# Shaping an antibody against a CXXX repeat peptide modification system protein

The target is a CXXX repeat peptide modification system protein from Bacillota. Its site is a mostly helical surface where charged side chains surround several leucines, with a loop at one edge.

Target sequence: MSNEKVGIVSEQEKDEILNLYERKTALQELFSSLPCLNNDIAEIELIYEKIVADLGKTTVKLEHWWSEKARKYTWKSSANGSWKIDFNTNEIFLIKVE

Starting antibody Fv: VH: QVQLQQSGPELVRPGASVKMSCKASGYDFDDQIMHWVKQRPGQALEWIGMIFPLSGISTLNQKFRGKATLNVDKSSNTAYMQLSSLTSEDSAVYYCARLQFLKAYWGQGTTLTVSS VL: DIQMTQSPASLSASVGETVTITCRASENINKRLTWYQQKQGKSPQLLVYNANNLAEGVPSRFSGSGSGTQFSLKINSLQPEDFGGYFCQHRSFIRVTFGGGTKLEVK

Here is the predicted structure of the unmutated complex.
């Protein structure tokens, strides 16, 4: 596995994706807690449906952000790799998996 | 820039209810969790709960179940908290906040005084 | 249920002194700890995020350290404007826990 800096994004662009990651992760945490709730089954099913819908929208926004910024900045890519962001430095890294 | 503008001070009687607001600007309100926090004079902060504005899903600290109700109005980018069955122990400053891992944004606080 | 234990609850110091405030988490929280300053009658202000990163505009005399369960906020060469309240915060993606706070007063 290799880790190469391929770009950097603006503070505003970092805030955009950070907000989406935090929202996605909060929904995943709420989803994981559903079996432990004391709510009746109908209420849990309604909450579940809302979580799934929100996760779907959030995931689409995340994928759109990555594709839009990759096009804007023309980051180096690899068939065996994916991009990661460092939220402290706004740097974009290409992570290759063997 | 992110701003959280809270409603003005409230003076209410025991047993009443109060509804306070937190108007957000400078970001996509629907995308962000809103937290509510209580602080009694000279005391530590207490987390009340959080709400997802897009879905309306909220969760509360157990201590505040039955006391606090969280809602949003997406068209006005405003979060609301209602407190019911007020007692003197509810006298406090109440904050709305966006509490992110790398950043934090707090409203200016709403002072609630419960007095006979 | 993560508990945050902050100490000391109050601290007296003179301008120019160096002080340290600590927070202990009941379980490993990695570096997910935030420090705030709160002046009387004001909302909290972010000082440190992720245990050791200074927020924008925070003077370099502030520093945070720690990981896991033990965390510290250090203020070098206290200035008159540094007196006030300080507290730590931990957050999962949903739940928030605050330390009990530290009142830093001029000696």
């Amino acid at each position: 596995m290799s880790n190469e800096k391929v770009g950097i994004v603006s503070e505003q662009e970092k805030d955009e994706i950070l907000n989406l990651y935090e929202r996605k992760t909060a929904l995943q945490e709420l989803f994981s807690s559903l079996p432990c709730l004391n709510n009746d089954i109908a209420e849990i099913e309604l909450i579940y449906e809302k979580i799934v819908a929100d996760l779907g929208k959030t995931t689409v926004k995340l994928e759109h952000w990555w594709s839009e910024k990759a096009r804007k900045y023309t980051w180096k890519s690899s068939a065996n790799g994916s991009w990661k962001i460092d939220f402290n430095t706004n740097e974009i890294f290409l992570i290759k998996v063997e | 820039q992110v701003q959280l503008q809270q409603s003005g001070p409230e003076l209410v009687r025991p047993g009443a209810s109060v509804k306070m607001s937190c108007k957000a600007s400078g970001y996509d309100f629907d995308d962000q969790i809103m937290h509510w926090v209580k602080q009694r004079p000279g005391q530590a902060l207490e987390w009340i709960g959080m709400i997802f504005p897009l879905s309306g899903i909220s969760t509360l600290n157990q201590k505040f179940r039955g006391k606090a109700t969280l809602n949003v109005d997406k068209s006005s980018n405003t979060a609301y908290m209602q407190l019911s069955s007020l007692t003197s122990e509810d006298s406090a400053v109440y904050y709305c906040a966006r509490l992110q891992f790398l950043k934090a944004y707090w409203g200016q606080g709403t002072t609630l005084t419960v007095s006979s | 249920d993560i508990q945050m234990t902050q100490s000391p609850a109050s601290l007296s110091a003179s301008v120019g002194e160096t002080v340290t405030i600590t927070c202990r988490a009941s379980e490993n929280i990695n570096k997910r700890l935030t420090w705030y300053q709160q002046k009387q009658g004001k909302s909290p202000q972010l000082l440190v995020y992720n245990a050791n990163n200074l927020a924008e505009g925070v003077p370099s005399r502030f520093s945070g350290s720690g990981s896991g369960t033990q965390f510290s906020l250090k203020i070098n060469s206290l200035q008159p404007e540094d007196f006030g309240g300080y507290f730590c915060q931990h957050r999962s993606f949903i739940r928030v826990t605050f330390g009990g706070g530290t009142k830093l007063e001029v000696k």

Binder residues are marked HC (heavy chain) or LC (light chain), and unmarked residues belong to the target. Numbering is sequential along each chain. Each step mutates the template, meaning the best design so far. Every structure and outcome here is computed, and none is measured.

## 1. What does LC asparagine 50 to serine do?

It is predicted to be harmless, and the template stays. In CDR-L2, LC Asn50 only grazes Asn88, and serine makes no steady contact, so there is probably little to lose.

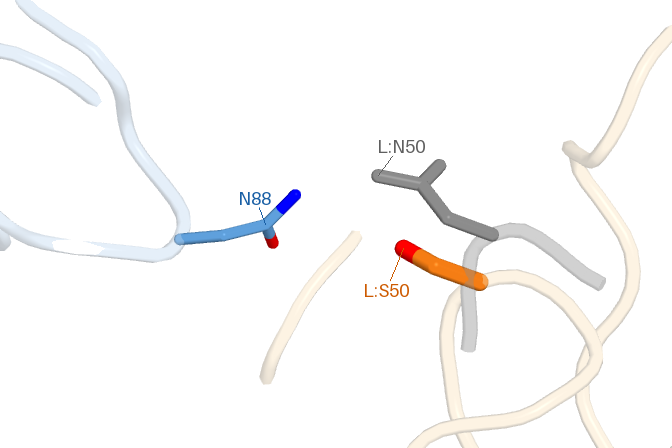
LC asparagine 50 (gray) to serine (orange), with target Asn88 (blue). Throughout, dashed lines are the polar contacts of just the one model drawn; the text counts only contacts that most of the models share.

## 2. How does LC serine 92 to tyrosine fare?

The calculation disfavors it. LC Ser92 in CDR-L3 hydrogen-bonds to Glu29. A ring may be too bulky here, but the variant cannot be placed reliably, so its contacts are unknown.

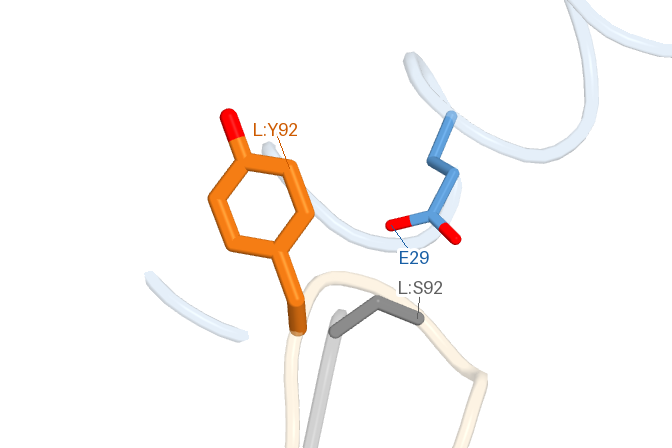
LC serine 92 to tyrosine, overlaid on the template's pose, with target Glu29.

## 3. What about HC leucine 102 to isoleucine, LC phenylalanine 93 to methionine and LC isoleucine 94 to serine?

Together they are predicted to destabilize the complex. In the template, HC Leu102 rests on Leu18 and Phe87, while the two LC residues cover Thr25, Ala26, Glu29 and Leu30. Lost hydrophobic packing is plausible, but the new pose is uncertain and no single mutation can be blamed.

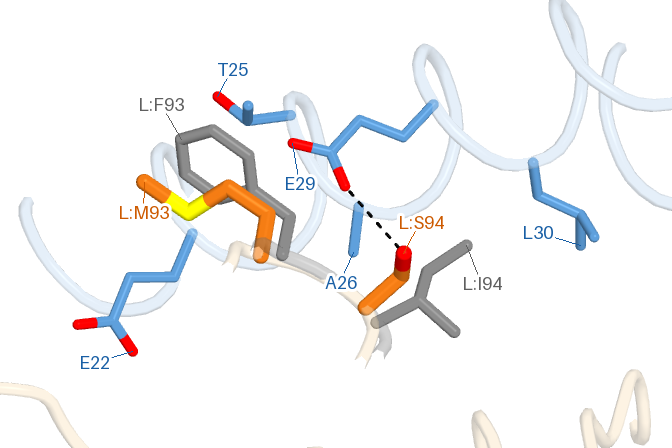
LC phenylalanine 93 to methionine and isoleucine 94 to serine, with target Thr25, Ala26, Glu29 and Leu30.

## 4. What follows from LC serine 92 to threonine?

The modelled interface is about as good as before, and serine stays. Threonine also carries a small hydroxyl-bearing side chain and preserves the hydrogen bond to Glu29.

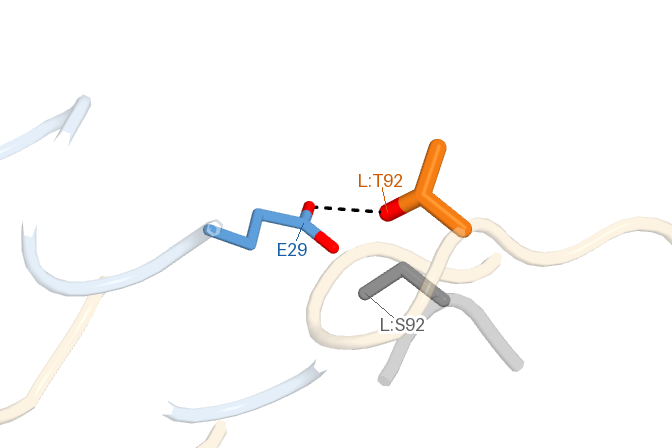
LC serine 92 to threonine, with target Glu29.

## 5. What does HC leucine 102 to isoleucine do alone?

It is computed to be neutral and is not kept. This CDR-H3 residue holds on to Leu18 but loses Phe87, suggesting that packing against that ring is dispensable.

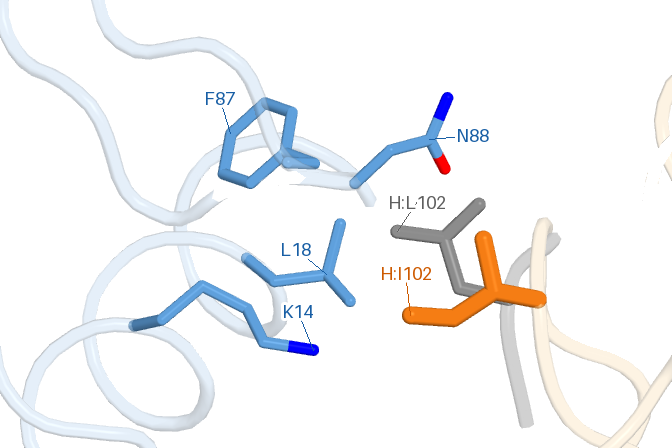
HC leucine 102 to isoleucine, with target Lys14, Leu18, Phe87 and Asn88.

## 6. How about LC phenylalanine 93 to valine?

The swap is predicted to be harmless, leaving the template unchanged. Valine stops packing against Glu29 but retains Thr25, Ala26 and the backbone hydrogen bond to Glu29. A smaller hydrophobic group apparently suffices.

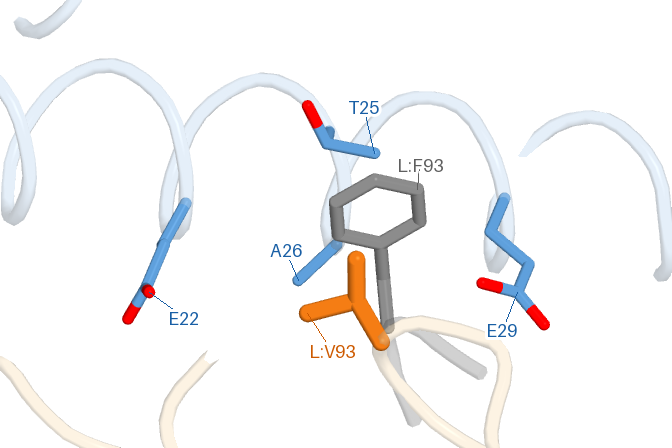
LC phenylalanine 93 to valine, with target Glu22, Thr25, Ala26 and Glu29.

## 7. What comes of HC isoleucine 57 to leucine, LC serine 92 to valine and LC phenylalanine 93 to tyrosine?

The set is computed to be unfavorable. HC Ile57 in CDR-H2 ordinarily lies against Leu30 and Lys50, and valine lacks the hydroxyl that LC Ser92 offers Glu29. Without a dependable pose, the cause stays open.

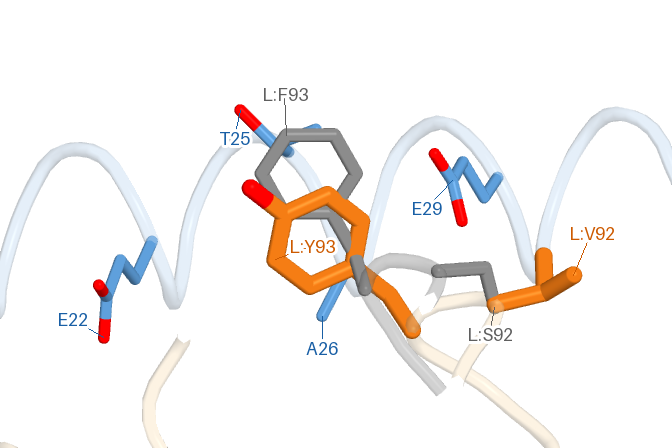
LC phenylalanine 93 to tyrosine and serine 92 to valine, with target Glu22, Thr25, Ala26 and Glu29.

## 8. What is the effect of LC tyrosine 49 to serine?

The calculation is indifferent, so tyrosine remains. This framework residue only brushes Asn88, and serine has no lasting contact, which suggests a peripheral position.

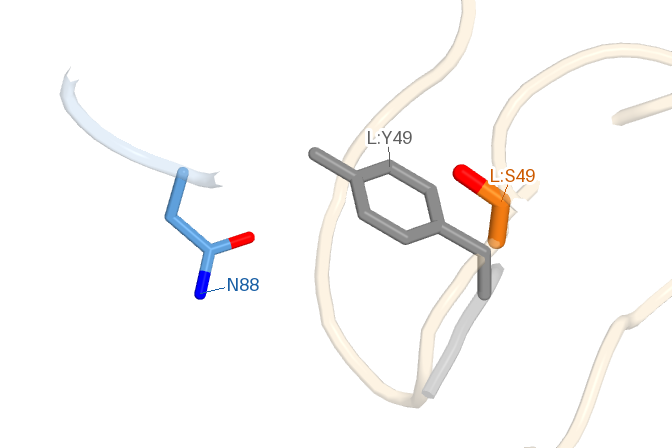
LC tyrosine 49 to serine, with target Asn88.

## 9. How do HC aspartate 31 to threonine, LC arginine 91 to glycine and LC isoleucine 94 to arginine fare?

They are predicted to destabilize the complex severely. The mutations remove the charges behind salt bridges from HC Asp31 to Arg23 and Lys61, and from LC Arg91 to Glu22. They also put a charge where LC Ile94 meets Ala26 and Leu30. Any of these could matter, and no trustworthy pose emerges.

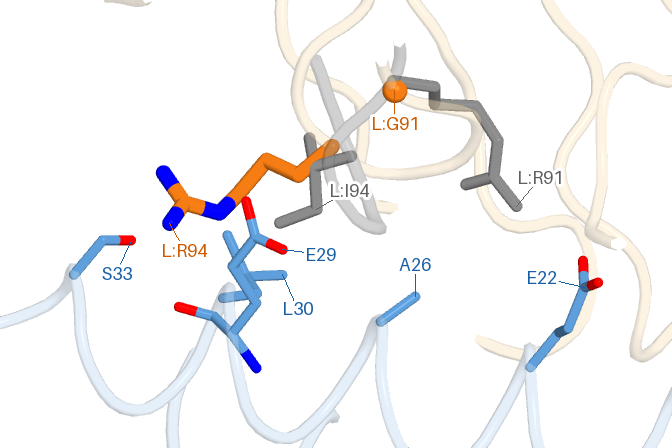
LC isoleucine 94 to arginine and arginine 91 to glycine, overlaid on the template's pose, with target Glu22, Ala26, Glu29 and Leu30.

## 10. What does HC aspartate 30 to threonine do?

The modelled interface improves, and this becomes the template. HC Asp30 in CDR-H1 hardly reaches Arg23, whereas threonine forms a backbone hydrogen bond with it. HC Asp31 also trades its Arg23 salt bridge for a backbone bond, so the gain may reflect how the loop sits.

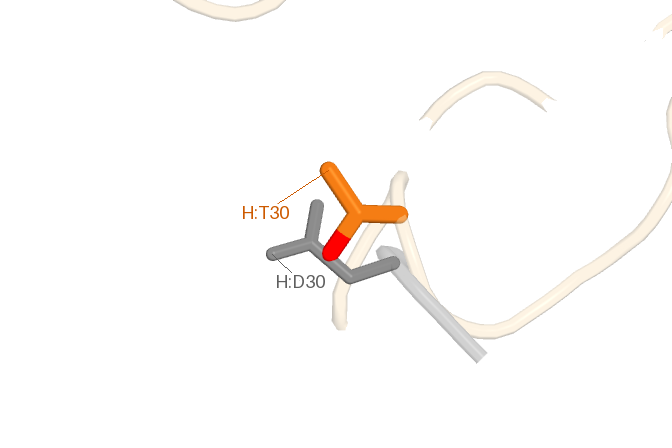
HC aspartate 30 to threonine, with no target residue near enough to draw.

## 11. What about HC isoleucine 57 to leucine alone?

It is predicted to be very harmful. Both isomers touch Leu30, Ile47, Lys50 and Ile51, so the contacts do not explain the result. Isoleucine's branch next to the backbone may matter.

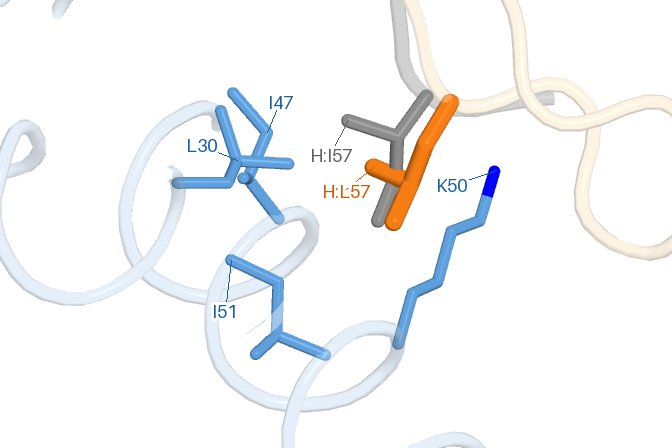
HC isoleucine 57 to leucine, with target Leu30, Ile47, Lys50 and Ile51.

## 12. How does LC serine 92 to alanine fare?

Alanine is disfavored by the calculation. The hydrogen bond to Glu29 gives way to a faint contact. Given the threonine and tyrosine results, the position seems to prefer a hydroxyl on a small side chain.

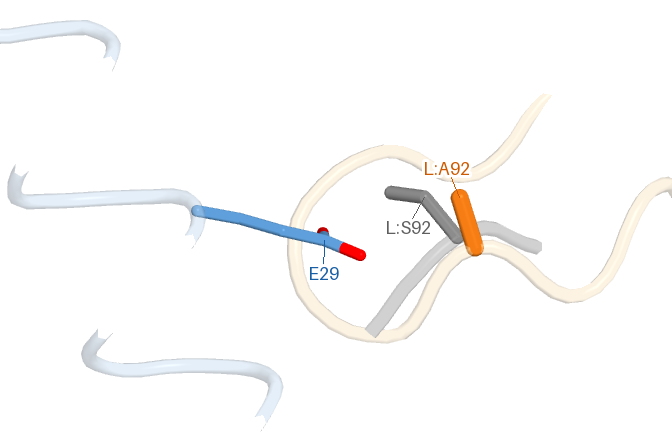
LC serine 92 to alanine, with target Glu29.

## 13. What follows from LC asparagine 53 to phenylalanine?

The change is computed to be neutral and is not adopted. The ring in CDR-L2 settles against Asn88, which asparagine only skims, but extra contact there brings no evident benefit.

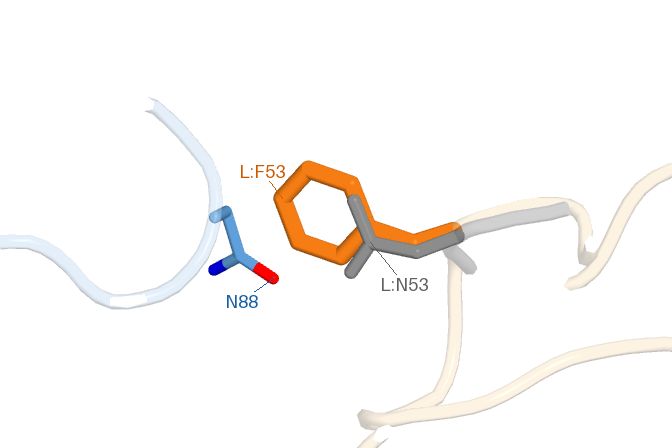
LC asparagine 53 to phenylalanine, with target Asn88.

## 14. What is the effect of HC leucine 54 to glutamate?

It is predicted to be helpful and joins the template. Leucine in CDR-H2 lightly touches Arg23, Asp54 and Lys57, and glutamate grazes only the two basic residues. A negative charge may suit them, although no salt bridge appears at this step. Elsewhere, Glu22 gains a hydrogen bond from HC Gln100 and loses its bridge to LC Arg91.

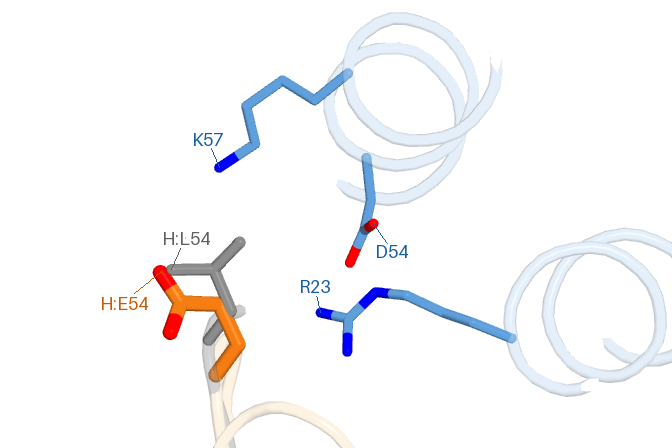
HC leucine 54 to glutamate, with target Arg23, Asp54 and Lys57.

## 15. How about HC leucine 102 to glutamine?

Glutamine is predicted to stabilize the complex and is carried forward. It still lies against Leu18, and it replaces the packing on Phe87 with hydrogen bonds to that residue's backbone and to Lys14. Its amide probably satisfies polar groups that leucine and isoleucine cannot.

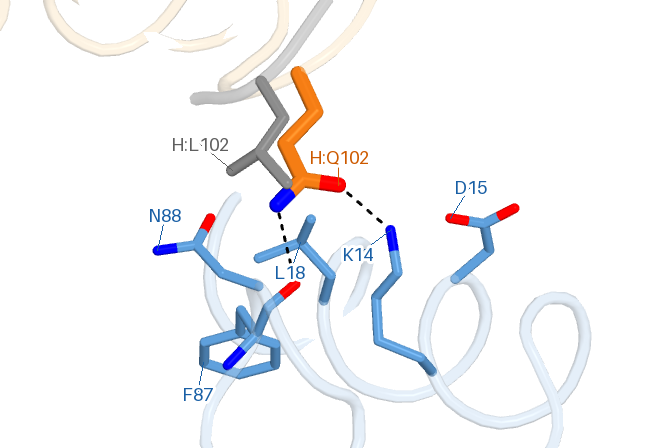
HC leucine 102 to glutamine, with target Lys14, Asp15, Leu18, Phe87 and Asn88.

## 16. What comes of HC isoleucine 57 to valine, HC glutamine 100 to asparagine and LC arginine 91 to lysine?

The trio is computed to be favorable, and all three enter the template. HC Val57 keeps Lys50 and exchanges Leu30 and Ile47 for Ile51. HC Asn100 keeps the Asn19 hydrogen bond but leaves Glu22, bonding to Asp15 and touching Leu18. LC Lys91 forms a salt bridge with Glu22, where arginine no longer has a steady contact.

Elsewhere, HC Asp31 regains its bridges to Arg23 and Lys61, while LC Ser92 loses its bond to Glu29. No one mutation can take the credit.

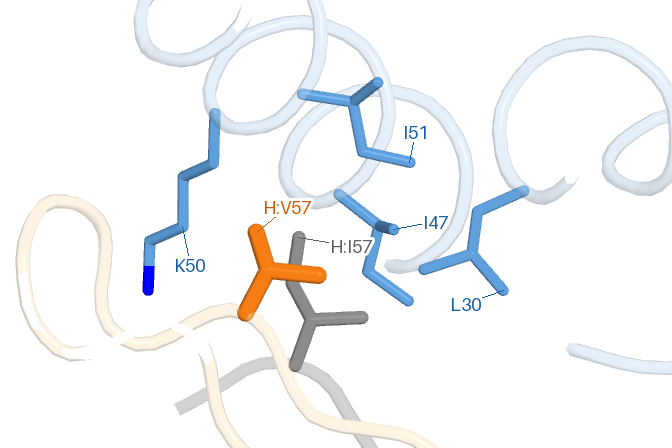
HC isoleucine 57 to valine, with target Leu30, Ile47, Lys50 and Ile51.

## 17. What does HC phenylalanine 52 to tyrosine do?

The modelled interface deteriorates sharply. HC Phe52 in CDR-H2 nestles against Arg23, Ala26, Leu27 and Leu30, while tyrosine keeps only the leucines. The added hydroxyl probably fits this largely nonpolar patch poorly and displaces the ring.

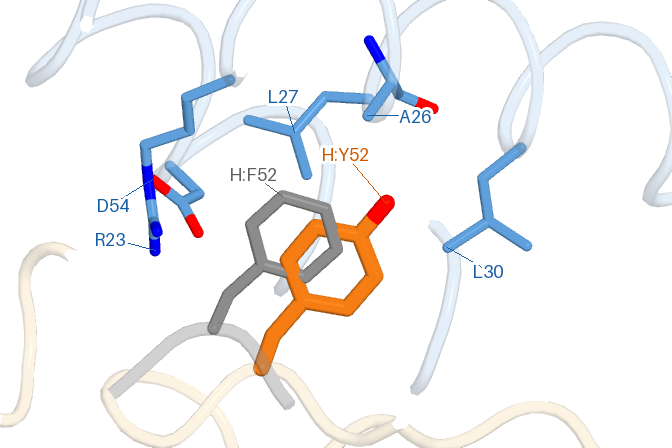
HC phenylalanine 52 to tyrosine, with target Arg23, Ala26, Leu27, Leu30 and Asp54.

## 18. How does LC lysine 91 to tyrosine fare?

The calculation strongly disfavors it. The salt bridge to Glu22 dwindles to a glancing contact. Since arginine loses that bridge in step 14 without a net penalty, tyrosine's bulk or the missing positive charge may matter more than the bridge itself.

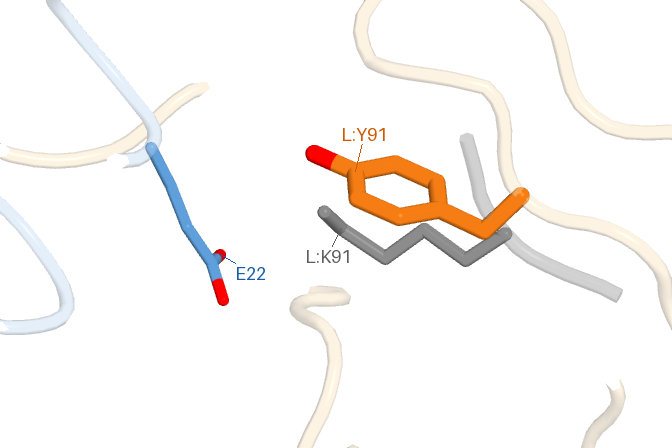
LC lysine 91 to tyrosine, with target Glu22.

## Which design comes out best?

The template from step 16 is computed to be far more favorable than the start, with a confidently predicted interface. It carries HC Thr30, HC Glu54, HC Val57, HC Asn100, HC Gln102 and LC Lys91.

Final sequence: VH: QVQLQQSGPELVRPGASVKMSCKASGYDFTDQIMHWVKQRPGQALEWIGMIFPESGVSTLNQKFRGKATLNVDKSSNTAYMQLSSLTSEDSAVYYCARLNFQKAYWGQGTTLTVSS VL: DIQMTQSPASLSASVGETVTITCRASENINKRLTWYQQKQGKSPQLLVYNANNLAEGVPSRFSGSGSGTQFSLKINSLQPEDFGGYFCQHKSFIRVTFGGGTKLEVK

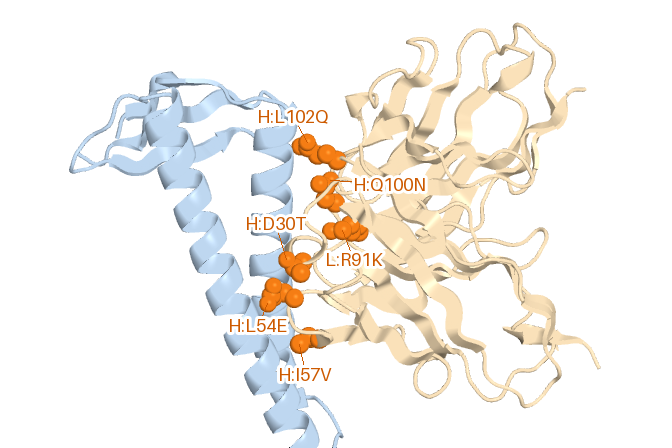
The final complex, with the target pale blue, the binder pale orange and side chains that differ from the start as orange spheres.

## What does this target want from a binder?

The predictions favor closely fitted nonpolar side chains around Ala26, Leu27, Leu30 and Ile51. These are HC Phe52, a beta-branched residue at HC 57, and hydrophobic groups at LC 93 and LC 94, although LC 94 is never varied alone.

Around that patch, they favor complementary charges. In the final model, HC Asp28, HC Asp31 and HC Glu54 meet the basic Arg23, Lys57 and Lys61, while LC Lys91, HC Arg98 and HC Lys103 pair with Glu22, Asp15 and Glu11, respectively. Amides at HC 100 and HC 102 supply hydrogen bonds around Leu18. Threonine is preferred to aspartate at HC 30, and serine or threonine suits LC 92.

The calculations argue against tyrosine at HC 52, LC 91 or LC 92, leucine at HC 57 and alanine at LC 92. The LC mutations near Asn88 make little predicted difference.